# Fitting a minibinder to a DUF4251 domain

A tyrosine sits on an exposed strand of our target, a DUF4251 domain-containing protein from an unclassified Aquimarina, offering a binder both an aromatic ring and backbone hydrogen bonds. The structures and binding effects described here come from computational prediction, so they are informed guesses rather than measurements.

Target sequence: MKILILGFLTLSFMTRSLDIEKLLYKHIDQIQNALPIHEGNHPSINSYVIKGDYEYLGEQYKDIYISTDKNKIIQNFSFGIIGRMNRQFYDKMITEYGEPDEITKKDNITTGKPSISRGITSMESTYTLKECTFEEEPLYIIWNKEGYTVKVLLKQEQRTTIKSIFITIGNVNL

Starting binder: MRLERDDEKGIVTISFPENPDKRVTIRLRRNDDGSITIRIDIEGDSNLTDSELIMILSYVLLLEAQ

Predicted complex (target, then binder):
């Protein structure tokens, strides 16, 4: 009994991942439940969200963000996970996409004091970018595939010390 | 949200049609010593939704990866 249940769940997860990649570069109208991220009568023609439980590589996401160009052609999908990217999840990325083309961290960071003046908040940072390993706490990881890119951003939320993972699939250079 | 890029100056300006007083400007400069300086200016309501933050961070990363 448990073997059959486990097999069913595995098939469902794999099917959903493929659907995202098939929708890249299609018109946003092919996604029936995509909602503009604007309120009232001023919808964003550049940004949409799909709400609900979606699964990617065994992890669940509540919101999937979609960016389009000015013609409403889907350019990328973005979604986030709260938590650190552990070795197990990274290995799933390797199984799905192969070895990354780039793993990069910030190095020699100098950050100026944040300033607030007349309603403008300003933040400035100077650093170099350096190739690194997954264990060196990278800033981003990139896979270049045929026709699309997978980019993982690894950020710590400053206000809560919560670490987050942001994944963008598609045209990440806009 | 709407994005305008000036790749020659390394500037990305993000505007919000539903909140025209709100504006985010990201400036990237590649310095002579090979380092990168990123400046982010947020005008108007400094409160950012999670979606706005994700998009801003994504554009910062796009600039850094170039």
């Amino acid at each position: 009994m448990k073997i059959l249940i486990l097999g069913f769940l595995t098939l469902s997860f794999m099917t959903r991942s493929l659907d995202i990649e098939k929708l890249l570069y299609k018109h946003i109208d092919q996604i029936q439940n995509a909602l503009p991220i604007h309120e009232g009568n001023h919808p964003s023609i550049n940004s949409y969200v799909i709400k609900g439980d979606y699964e990617y590589l065994g992890e669940q996401y509540k919101d999937i963000y979609i960016s389009t160009d000015k013609n409403k052609i889907i350019q990328n999908f973005s979604f986030g996970i709260i938590g650190r990217m552990n070795r197990q999840f990274y290995d799933k990325m390797i199984t799905e996409y192969g070895e990354p083309d780039e793993i990069t961290k910030k190095d020699n960071i100098t950050t100026g004091k944040p300033s607030i003046s007349r309603g403008i908040t300003s933040m400035e940072s100077t650093y170099t970018l350096k190739e690194c390993t997954f264990e060196e706490e990278p800033l981003y990881i990139i896979w270049n595939k045929e026709g699309y890119t997978v980019k993982v951003l690894l950020k710590q939320e400053q206000r809560t010390t919560i670490k987050s993972i942001f994944i963008t699939i598609g045209n990440v250079n806009l | 949200m709407r994005l305008e890029r000036d790749d020659e100056k390394g500037i990305v300006t993000i505007s919000f049609p539903e909140n025209p007083d709100k504006r985010v400007t990201i400036r990237l400069r590649r310095n002579d010593d090979g380092s990168i300086t990123i400046r982010i200016d947020i005008e108007g309501d400094s409160n950012l939704t999670d979606s706005e933050l994700i998009m801003i961070l994504s554009y910062v990363l796009l600039l850094e990866a170039q």

That tyrosine is the target's Tyr127. The 66-residue binder pairs its fourth strand with the target's stretch from Thr121 to Tyr127, and lays its helix across the neighboring strands. Every change is made in the binder and compared with the reference, the best design so far, which is initially the starting sequence.

## Design 1: S51D and M55A

Problem: What do S51D and M55A do in the helix?

Solution: The pair is predicted to be neutral, and the reference stays. Ser51 rests against the target's Tyr65, whereas Asp51 has no stable partner. Neither Met55 nor Ala55 makes a lasting contact. The binder shifts, with Leu61 reaching the target's Lys155 and Glu64 no longer packing on Tyr127, so gains and losses may cancel.

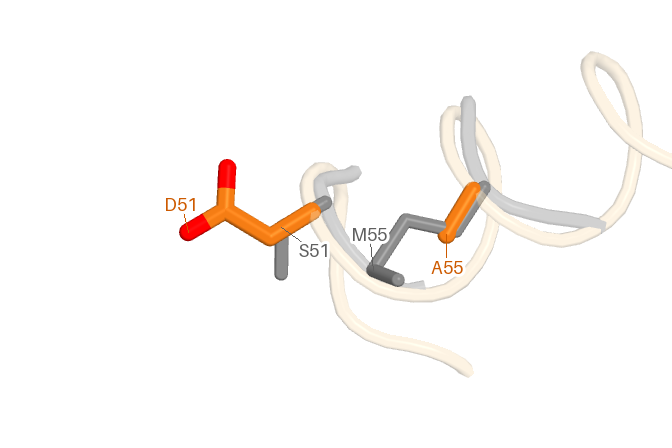
S51D and M55A, with the old binder overlaid on the new pose, old side chains gray and new ones orange; target residues, blue in these close-ups, are too distant to appear. In every panel, a dashed line is a polar contact in that particular model; the text goes by what most predictions agree on, which may be fewer bonds.

## Design 2: V60H

Problem: How does the helix take V60H?

Solution: Predicted affinity rises sharply, and this design becomes the reference. Neither Val60 nor His60 holds a steady target contact, so the effect is presumably indirect. The binder settles into a new position, where Ser51 hydrogen-bonds to the target's Asp63, Ile54 meets Gly80 and Arg39 packs against Glu124. Hydrogen bonds to Gly119 and Tyr127 are given up. Why histidine prompts this move is unclear.

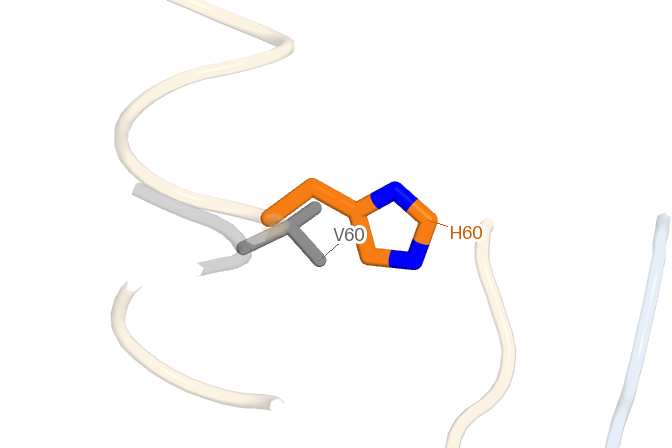
V60H, with no target residue near enough to draw.

## Design 3: L61Y and Q66E

Problem: What follows from L61Y in the helix and Q66E at the binder's end?

Solution: The design is predicted to bind worse and is set aside. Leu61 lies against the target's Leu153, Leu154 and Lys155. The larger Tyr61 instead contacts Lys151 and Phe166 and hydrogen-bonds to Thr168, with the binder displaced. Glu66 also lacks Gln66's hydrogen bond to the backbone of the target's Leu174. Either change could be responsible.

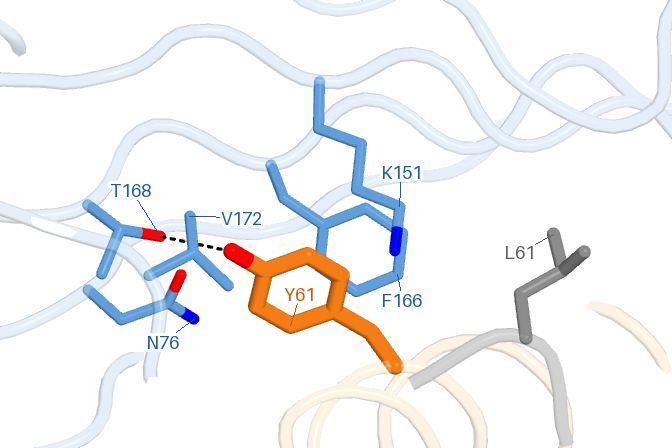
L61Y near the target's Lys151, Phe166 and Thr168.

## Design 4: R5H

Problem: What does R5H do in the first strand?

Solution: The modelled interface deteriorates, so Arg5 stays. Its long side chain leans on the target's His42, while His5 only grazes Ser44 and Ile45. Reach probably matters here. Farther away, Ile54 and Glu64 stop packing against the target's Ile162 and Lys106, respectively.

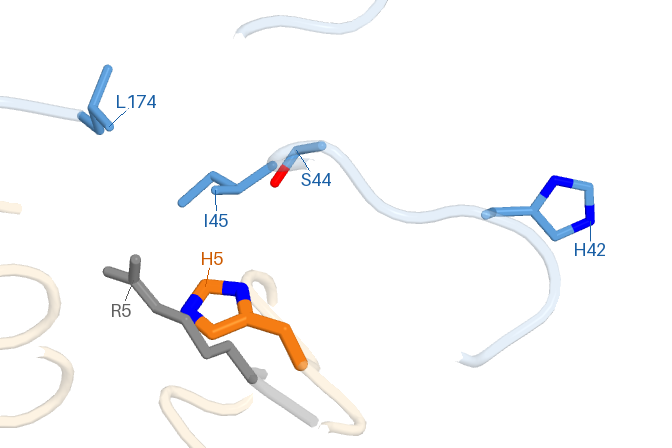
R5H with the target's His42, Ser44 and Ile45.

## Design 5: L62V and E64K

Problem: How do L62V and E64K affect the end of the helix?

Solution: Together they are predicted to be deleterious, and neither is kept. Leu62 contacts the target's Leu153, Phe166 and Leu174, all of which the shorter valine misses. Glu64 forms a salt bridge with the target's Lys106 and nestles against Tyr127 and Leu139, whereas Lys64 just brushes Leu129 and Tyr140. Lost hydrophobic packing and reversed charge are both plausible causes, and the binder also shifts.

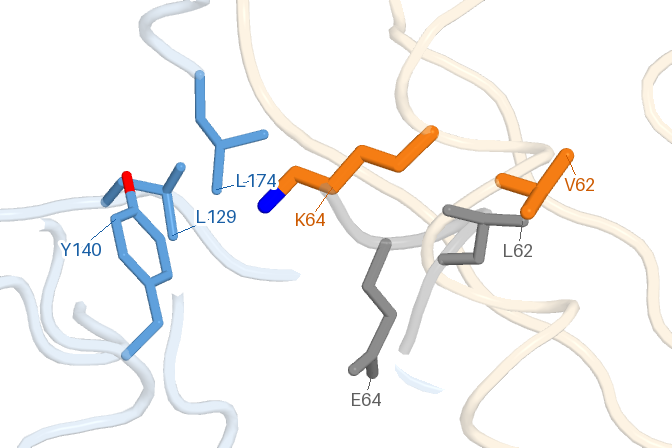
L62V and E64K with the target's Leu129, Tyr140 and Leu174.

## Design 6: L57P

Problem: What happens with L57P, midway along the helix?

Solution: Predicted affinity falls steeply, and the reference stands. Leu57 touches the target's Lys155 and Ile162, but proline retains only Lys155. Proline also lacks the backbone NH that a helix uses for hydrogen bonding. A disturbed helix could explain why Ser51 loses the target's Asp63 and Leu61 loses Leu154.

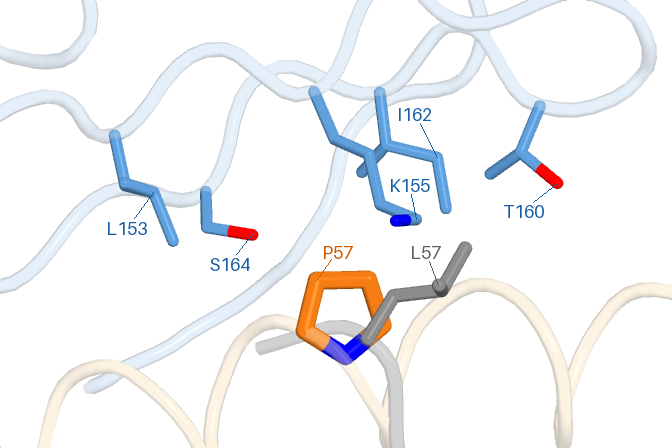
L57P near the target's Lys155 and Ile162.

## Design 7: L3S

Problem: How does the first strand respond to L3S?

Solution: This design is predicted to bind worse, so Leu3 remains. Leucine hardly reaches the target's His42, and Ser3 actually adds a backbone hydrogen bond with His38. In the helix, however, Ile54 and Leu57 part from the target's Ile162, and Ser58 loses its bond to Ser164. Leu3 may help support the binder's own fold.

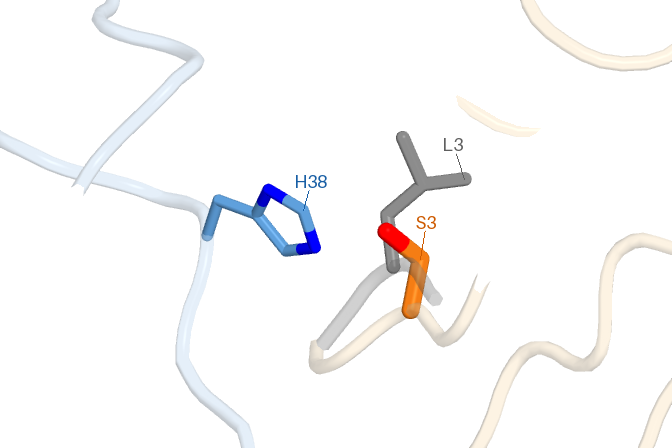
L3S beside the target's His38.

## Design 8: R39Y and E43L

Problem: What do R39Y and E43L do on the pairing strand?

Solution: The modelled interface deteriorates badly, and both are dropped. Arg39 hydrogen-bonds to the target's Ser122 and forms a salt bridge with Glu124. Tyr39 still lies against Glu124 but provides neither interaction. Leu43 keeps Glu43's contact with the target's Ile120 and adds Gly119. Losing the charge pair is the likelier cause, although the changes are not tested separately.

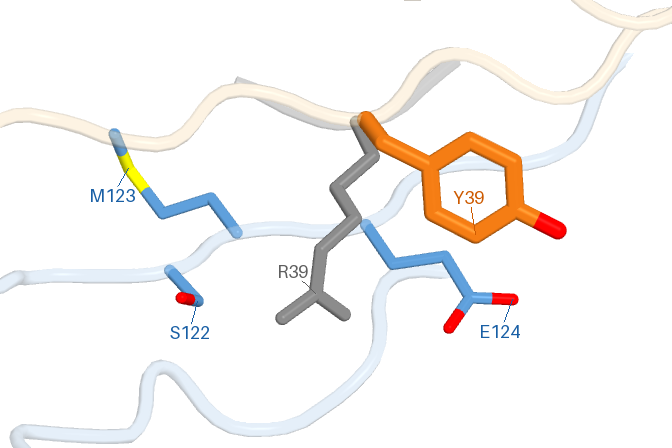
R39Y with the target's Ser122, Met123 and Glu124.

## Design 9: L3R and L61A

Problem: What comes of combining L3R with L61A?

Solution: The combination is predicted to be strongly deleterious and is discarded. Arg3 finds no stable target partner. Ala61 gives up leucine's contacts with the target's Leu153, Leu154 and Lys155, touching only Phe166 as the binder moves. Alanine is probably too small for this patch, but replacing Leu3 has already proved costly alone, so both changes may contribute.

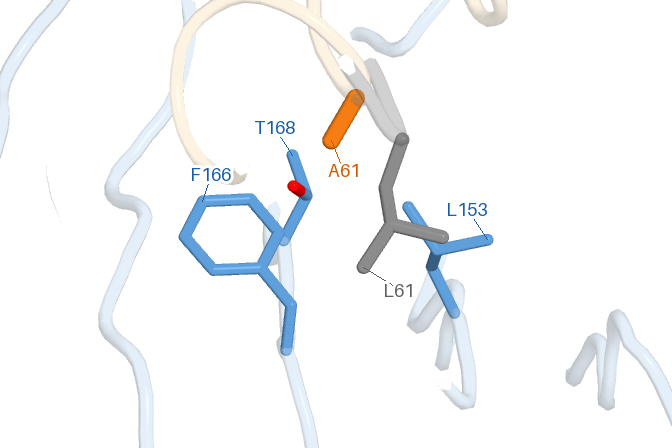
L61A with the target's Leu153, Phe166 and Thr168.

## Design 10: E4D and I42V

Problem: What is the effect of shortening two strand residues with E4D and I42V?

Solution: Predicted affinity holds about level, leaving the reference in place. Both Glu4 and Asp4 only skim the target's loop around Asn41. Val42 preserves Ile42's hydrogen bond to the target's Thr121. That bond joins the two backbones, and valine, like isoleucine, suits a strand, which may explain the tolerance.

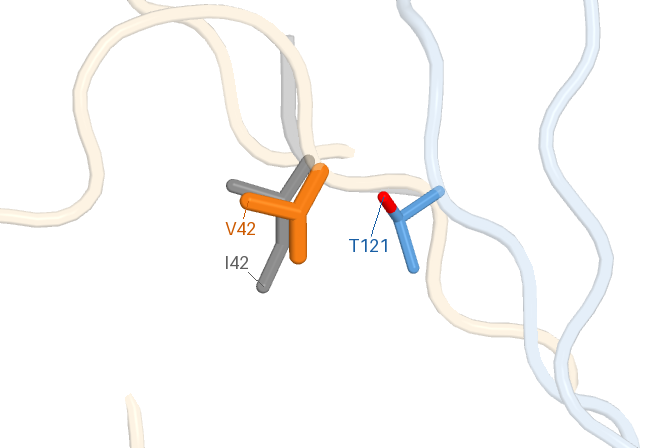
I42V next to the target's Thr121.

## Design 11: E4P and I54L

Problem: How does the binder fare with E4P and I54L?

Solution: It is predicted to bind worse, and we keep the reference. Pro4 loses even Glu4's faint target contacts. Leu54 still meets the target's Gly80 and Ile82 but misses Ile162, which Ile54 reaches. The binder shifts and loses hydrogen bonds to the target's Asp63 and Ser164. The cause could be leucine's different branching, proline's disruption of a strand, or both.

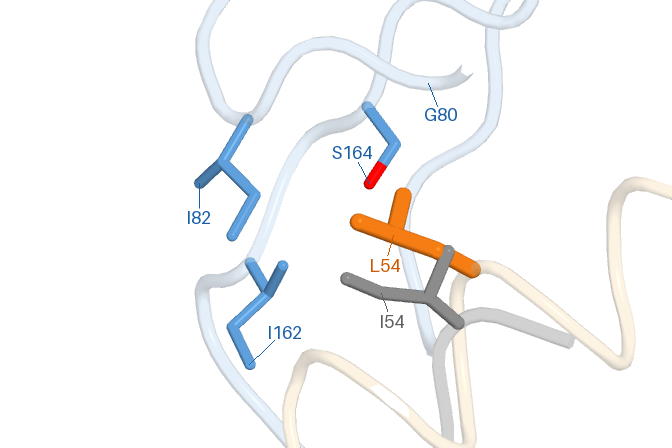
I54L with the target's Gly80, Ile82 and Ile162.

## Design 12: S58A

Problem: What does S58A do in the helix?

Solution: Predicted affinity falls, so serine stays. Ser58 hydrogen-bonds to the target's Ser164 and sits against Phe166, while alanine holds on to neither. Neighboring helix contacts with the target's Asp63 and Ile162 also disappear. The hydroxyl seems to help position the helix on a surface that is not purely hydrophobic.

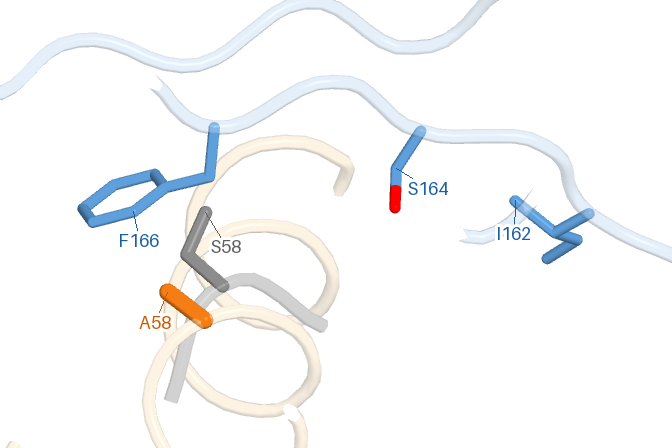
S58A with the target's Ile162, Ser164 and Phe166.

## Design 13: I42V and E64D

Problem: What happens when I42V accompanies E64D?

Solution: The pair is predicted to be deleterious and is not carried forward. Val42 again keeps the backbone bond to the target's Thr121. Asp64 retains glutamate's charge but loses the salt bridge to the target's Lys106, and only grazes Tyr127 and Leu129. Since I42V is tolerated in Design 10, suspicion falls on E64D: this position probably needs length as well as negative charge.

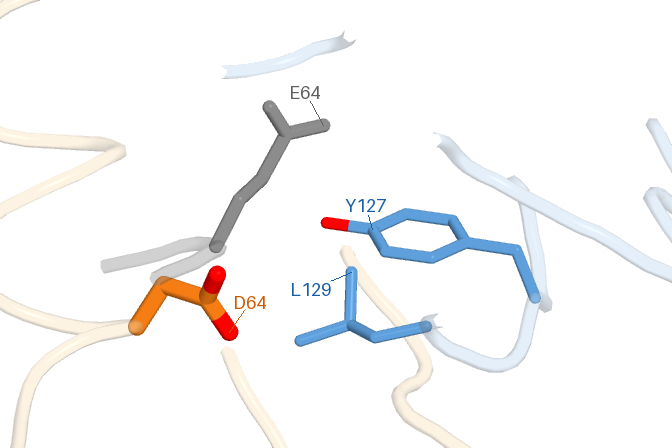
I42V and E64D, shown at position 64 with the target's Tyr127 and Leu129.

## Design 14: L62M

Problem: How does L62M compare with the reference?

Solution: The modelled interface deteriorates, and Leu62 is retained. Methionine is also hydrophobic, yet it maintains none of leucine's contacts with the target's Leu153, Phe166 and Leu174. New hydrogen bonds from Arg5 and Asp7 evidently do not compensate. Valine also misses this patch in Design 5, suggesting that leucine's particular shape matters.

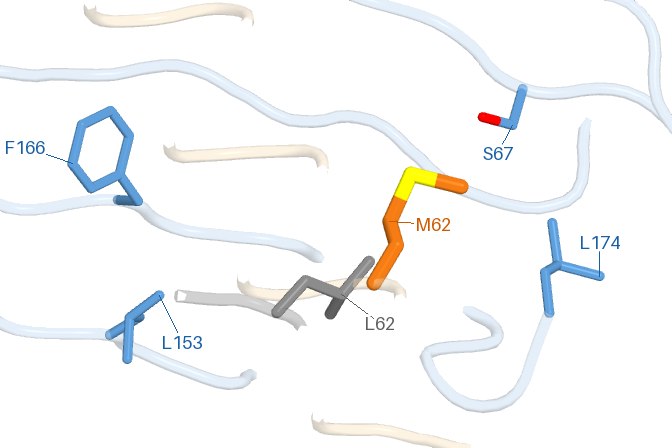
L62M with the target's Leu153, Phe166 and Leu174.

## Design 15: I36K and N47D

Problem: What do I36K on the pairing strand and N47D in the following loop do?

Solution: The design is predicted to bind better and becomes the reference, with both changes joining V60H. Lys36 keeps isoleucine's backbone bond and packing with the target's Tyr127, though it loses Leu129. Lysine's long hydrocarbon stem can lie against a ring while its charge remains in water. Neither Asn47 nor Asp47 has a steady target contact. Elsewhere, Arg29 gains a salt bridge with the target's Glu124, but these contacts do not reveal which change helps.

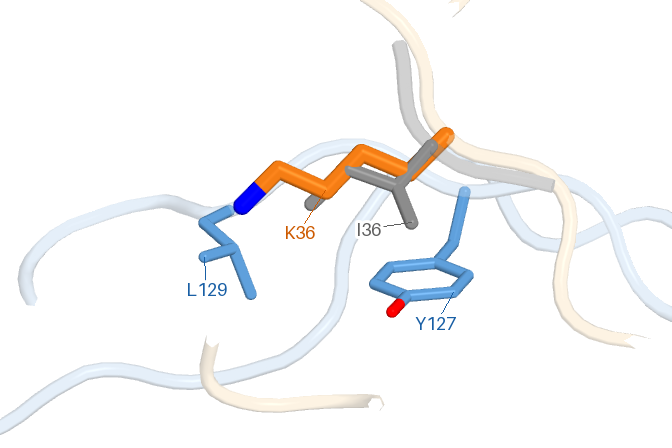
I36K with the target's Tyr127 and Leu129.

## Design 16: R2K

Problem: What does R2K do near the start of the binder?

Solution: The change is predicted to be neutral and is not adopted. Arg2 scarcely contacts the target's Gly40, whereas Lys2 rests on His38. Glu4 and Arg5 pick up contacts too, but additions at this fringe of the interface seem to count for little.

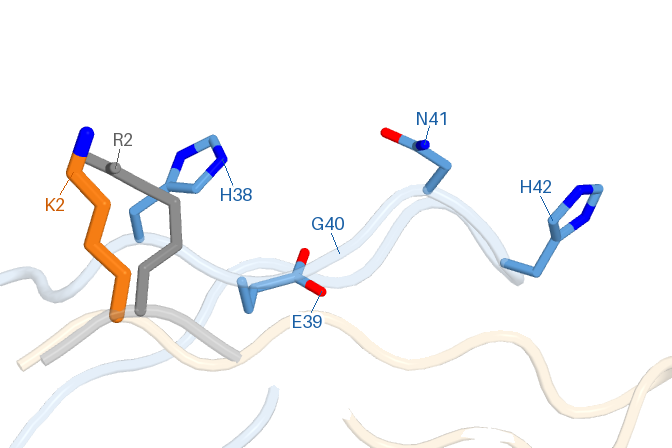
R2K beside the target's loop from His38 to His42.

## Design 17: S46P and E52Q

Problem: How do S46P in the loop and E52Q in the helix play out?

Solution: Predicted affinity is essentially unchanged, as is our choice of reference. Neither position holds a stable target contact before or after. Arg29's salt bridge with the target's Glu124 disappears at no evident cost, suggesting that it is dispensable.

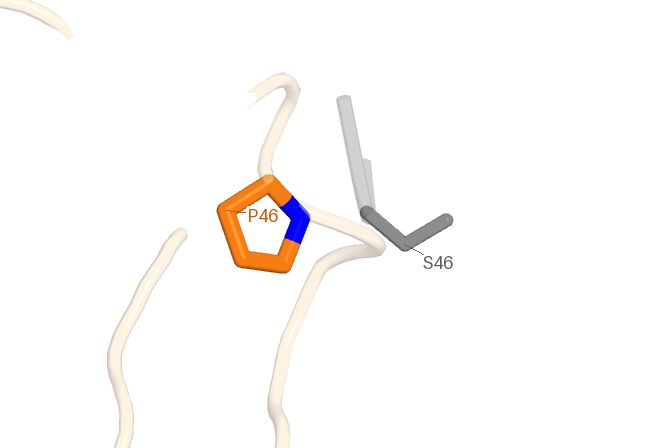
S46P, with no target residue within drawing distance.

## Design 18: I56D

Problem: What follows from I56D in the helix?

Solution: The design is predicted to bind far worse and is rejected. Neither Ile56 nor Asp56 has a steady target partner, so the contacts do not explain the result. Isoleucine may face the binder's own core, where burying a charge would be costly. Aspartate is also a poor fit for the middle of a helix.

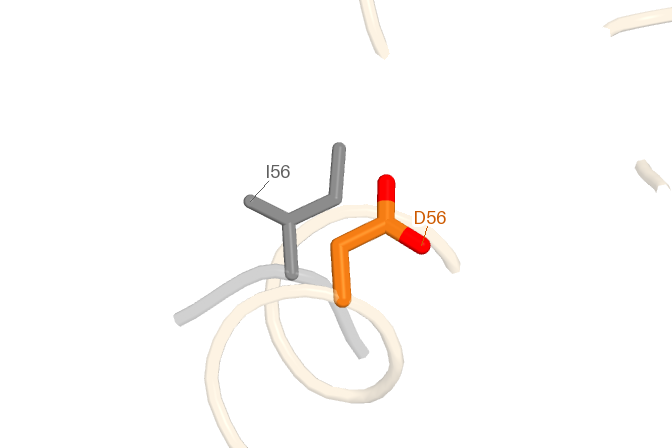
I56D, with no target residue close enough to show.

## Design 19: L53I and I56D

Problem: What happens when L53I is combined with I56D?

Solution: Predicted affinity drops heavily, and the reference is unchanged. Neither position makes a lasting target contact with either side chain, and Arg29 loses its bridge to the target's Glu124. I56D alone produces a large loss, so it probably accounts for this one, and L53I offers no rescue.

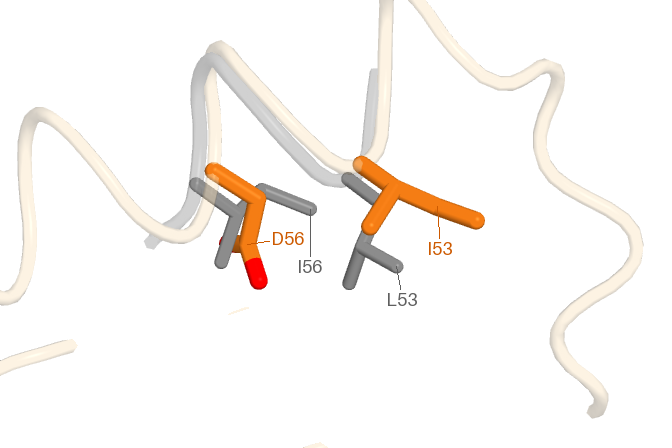
L53I and I56D, with no target residue nearby to draw.

## The final design

The best overall is Design 15, carrying I36K, N47D and V60H. It is predicted to bind far better than the starting binder, and its interface is modelled with confidence.

Final binder: MRLERDDEKGIVTISFPENPDKRVTIRLRRNDDGSKTIRIDIEGDSDLTDSELIMILSYHLLLEAQ

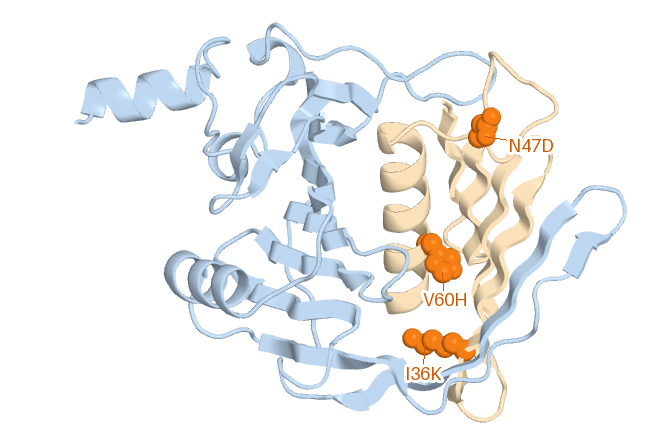
The final complex, with the target pale blue, the binder pale orange and side chains that differ from the start shown as orange spheres.

## What this target wants

The predictions favor a binder strand whose positions 36, 38, 40 and 42 pair through the backbone with the target's Tyr127, Ser125, Met123 and Thr121. Lysine works at 36, and either isoleucine or valine at 42. Arginine at 39 appears well suited to the target's Ser122 and Glu124.

Along the binder's helix, they favor Ile54 against the target's Gly80 and Ile82, Leu57 against Lys155 and Ile162, and Leu61 and Leu62 around Leu153. Small hydroxyl side chains at 51 and 58 reach the target's Asp63 and Ser164. Position 64 seems to need glutamate's length and charge to meet Lys106 beside Tyr127.

Away from the main interface, the predictions favor His60, which brings the largest gain without a steady contact of its own, and keeping Leu3, Arg5 and Ile56. They argue against proline in the middle of the helix, aspartate at 56, and reshaping the leucines that face the target, even with other hydrophobic residues.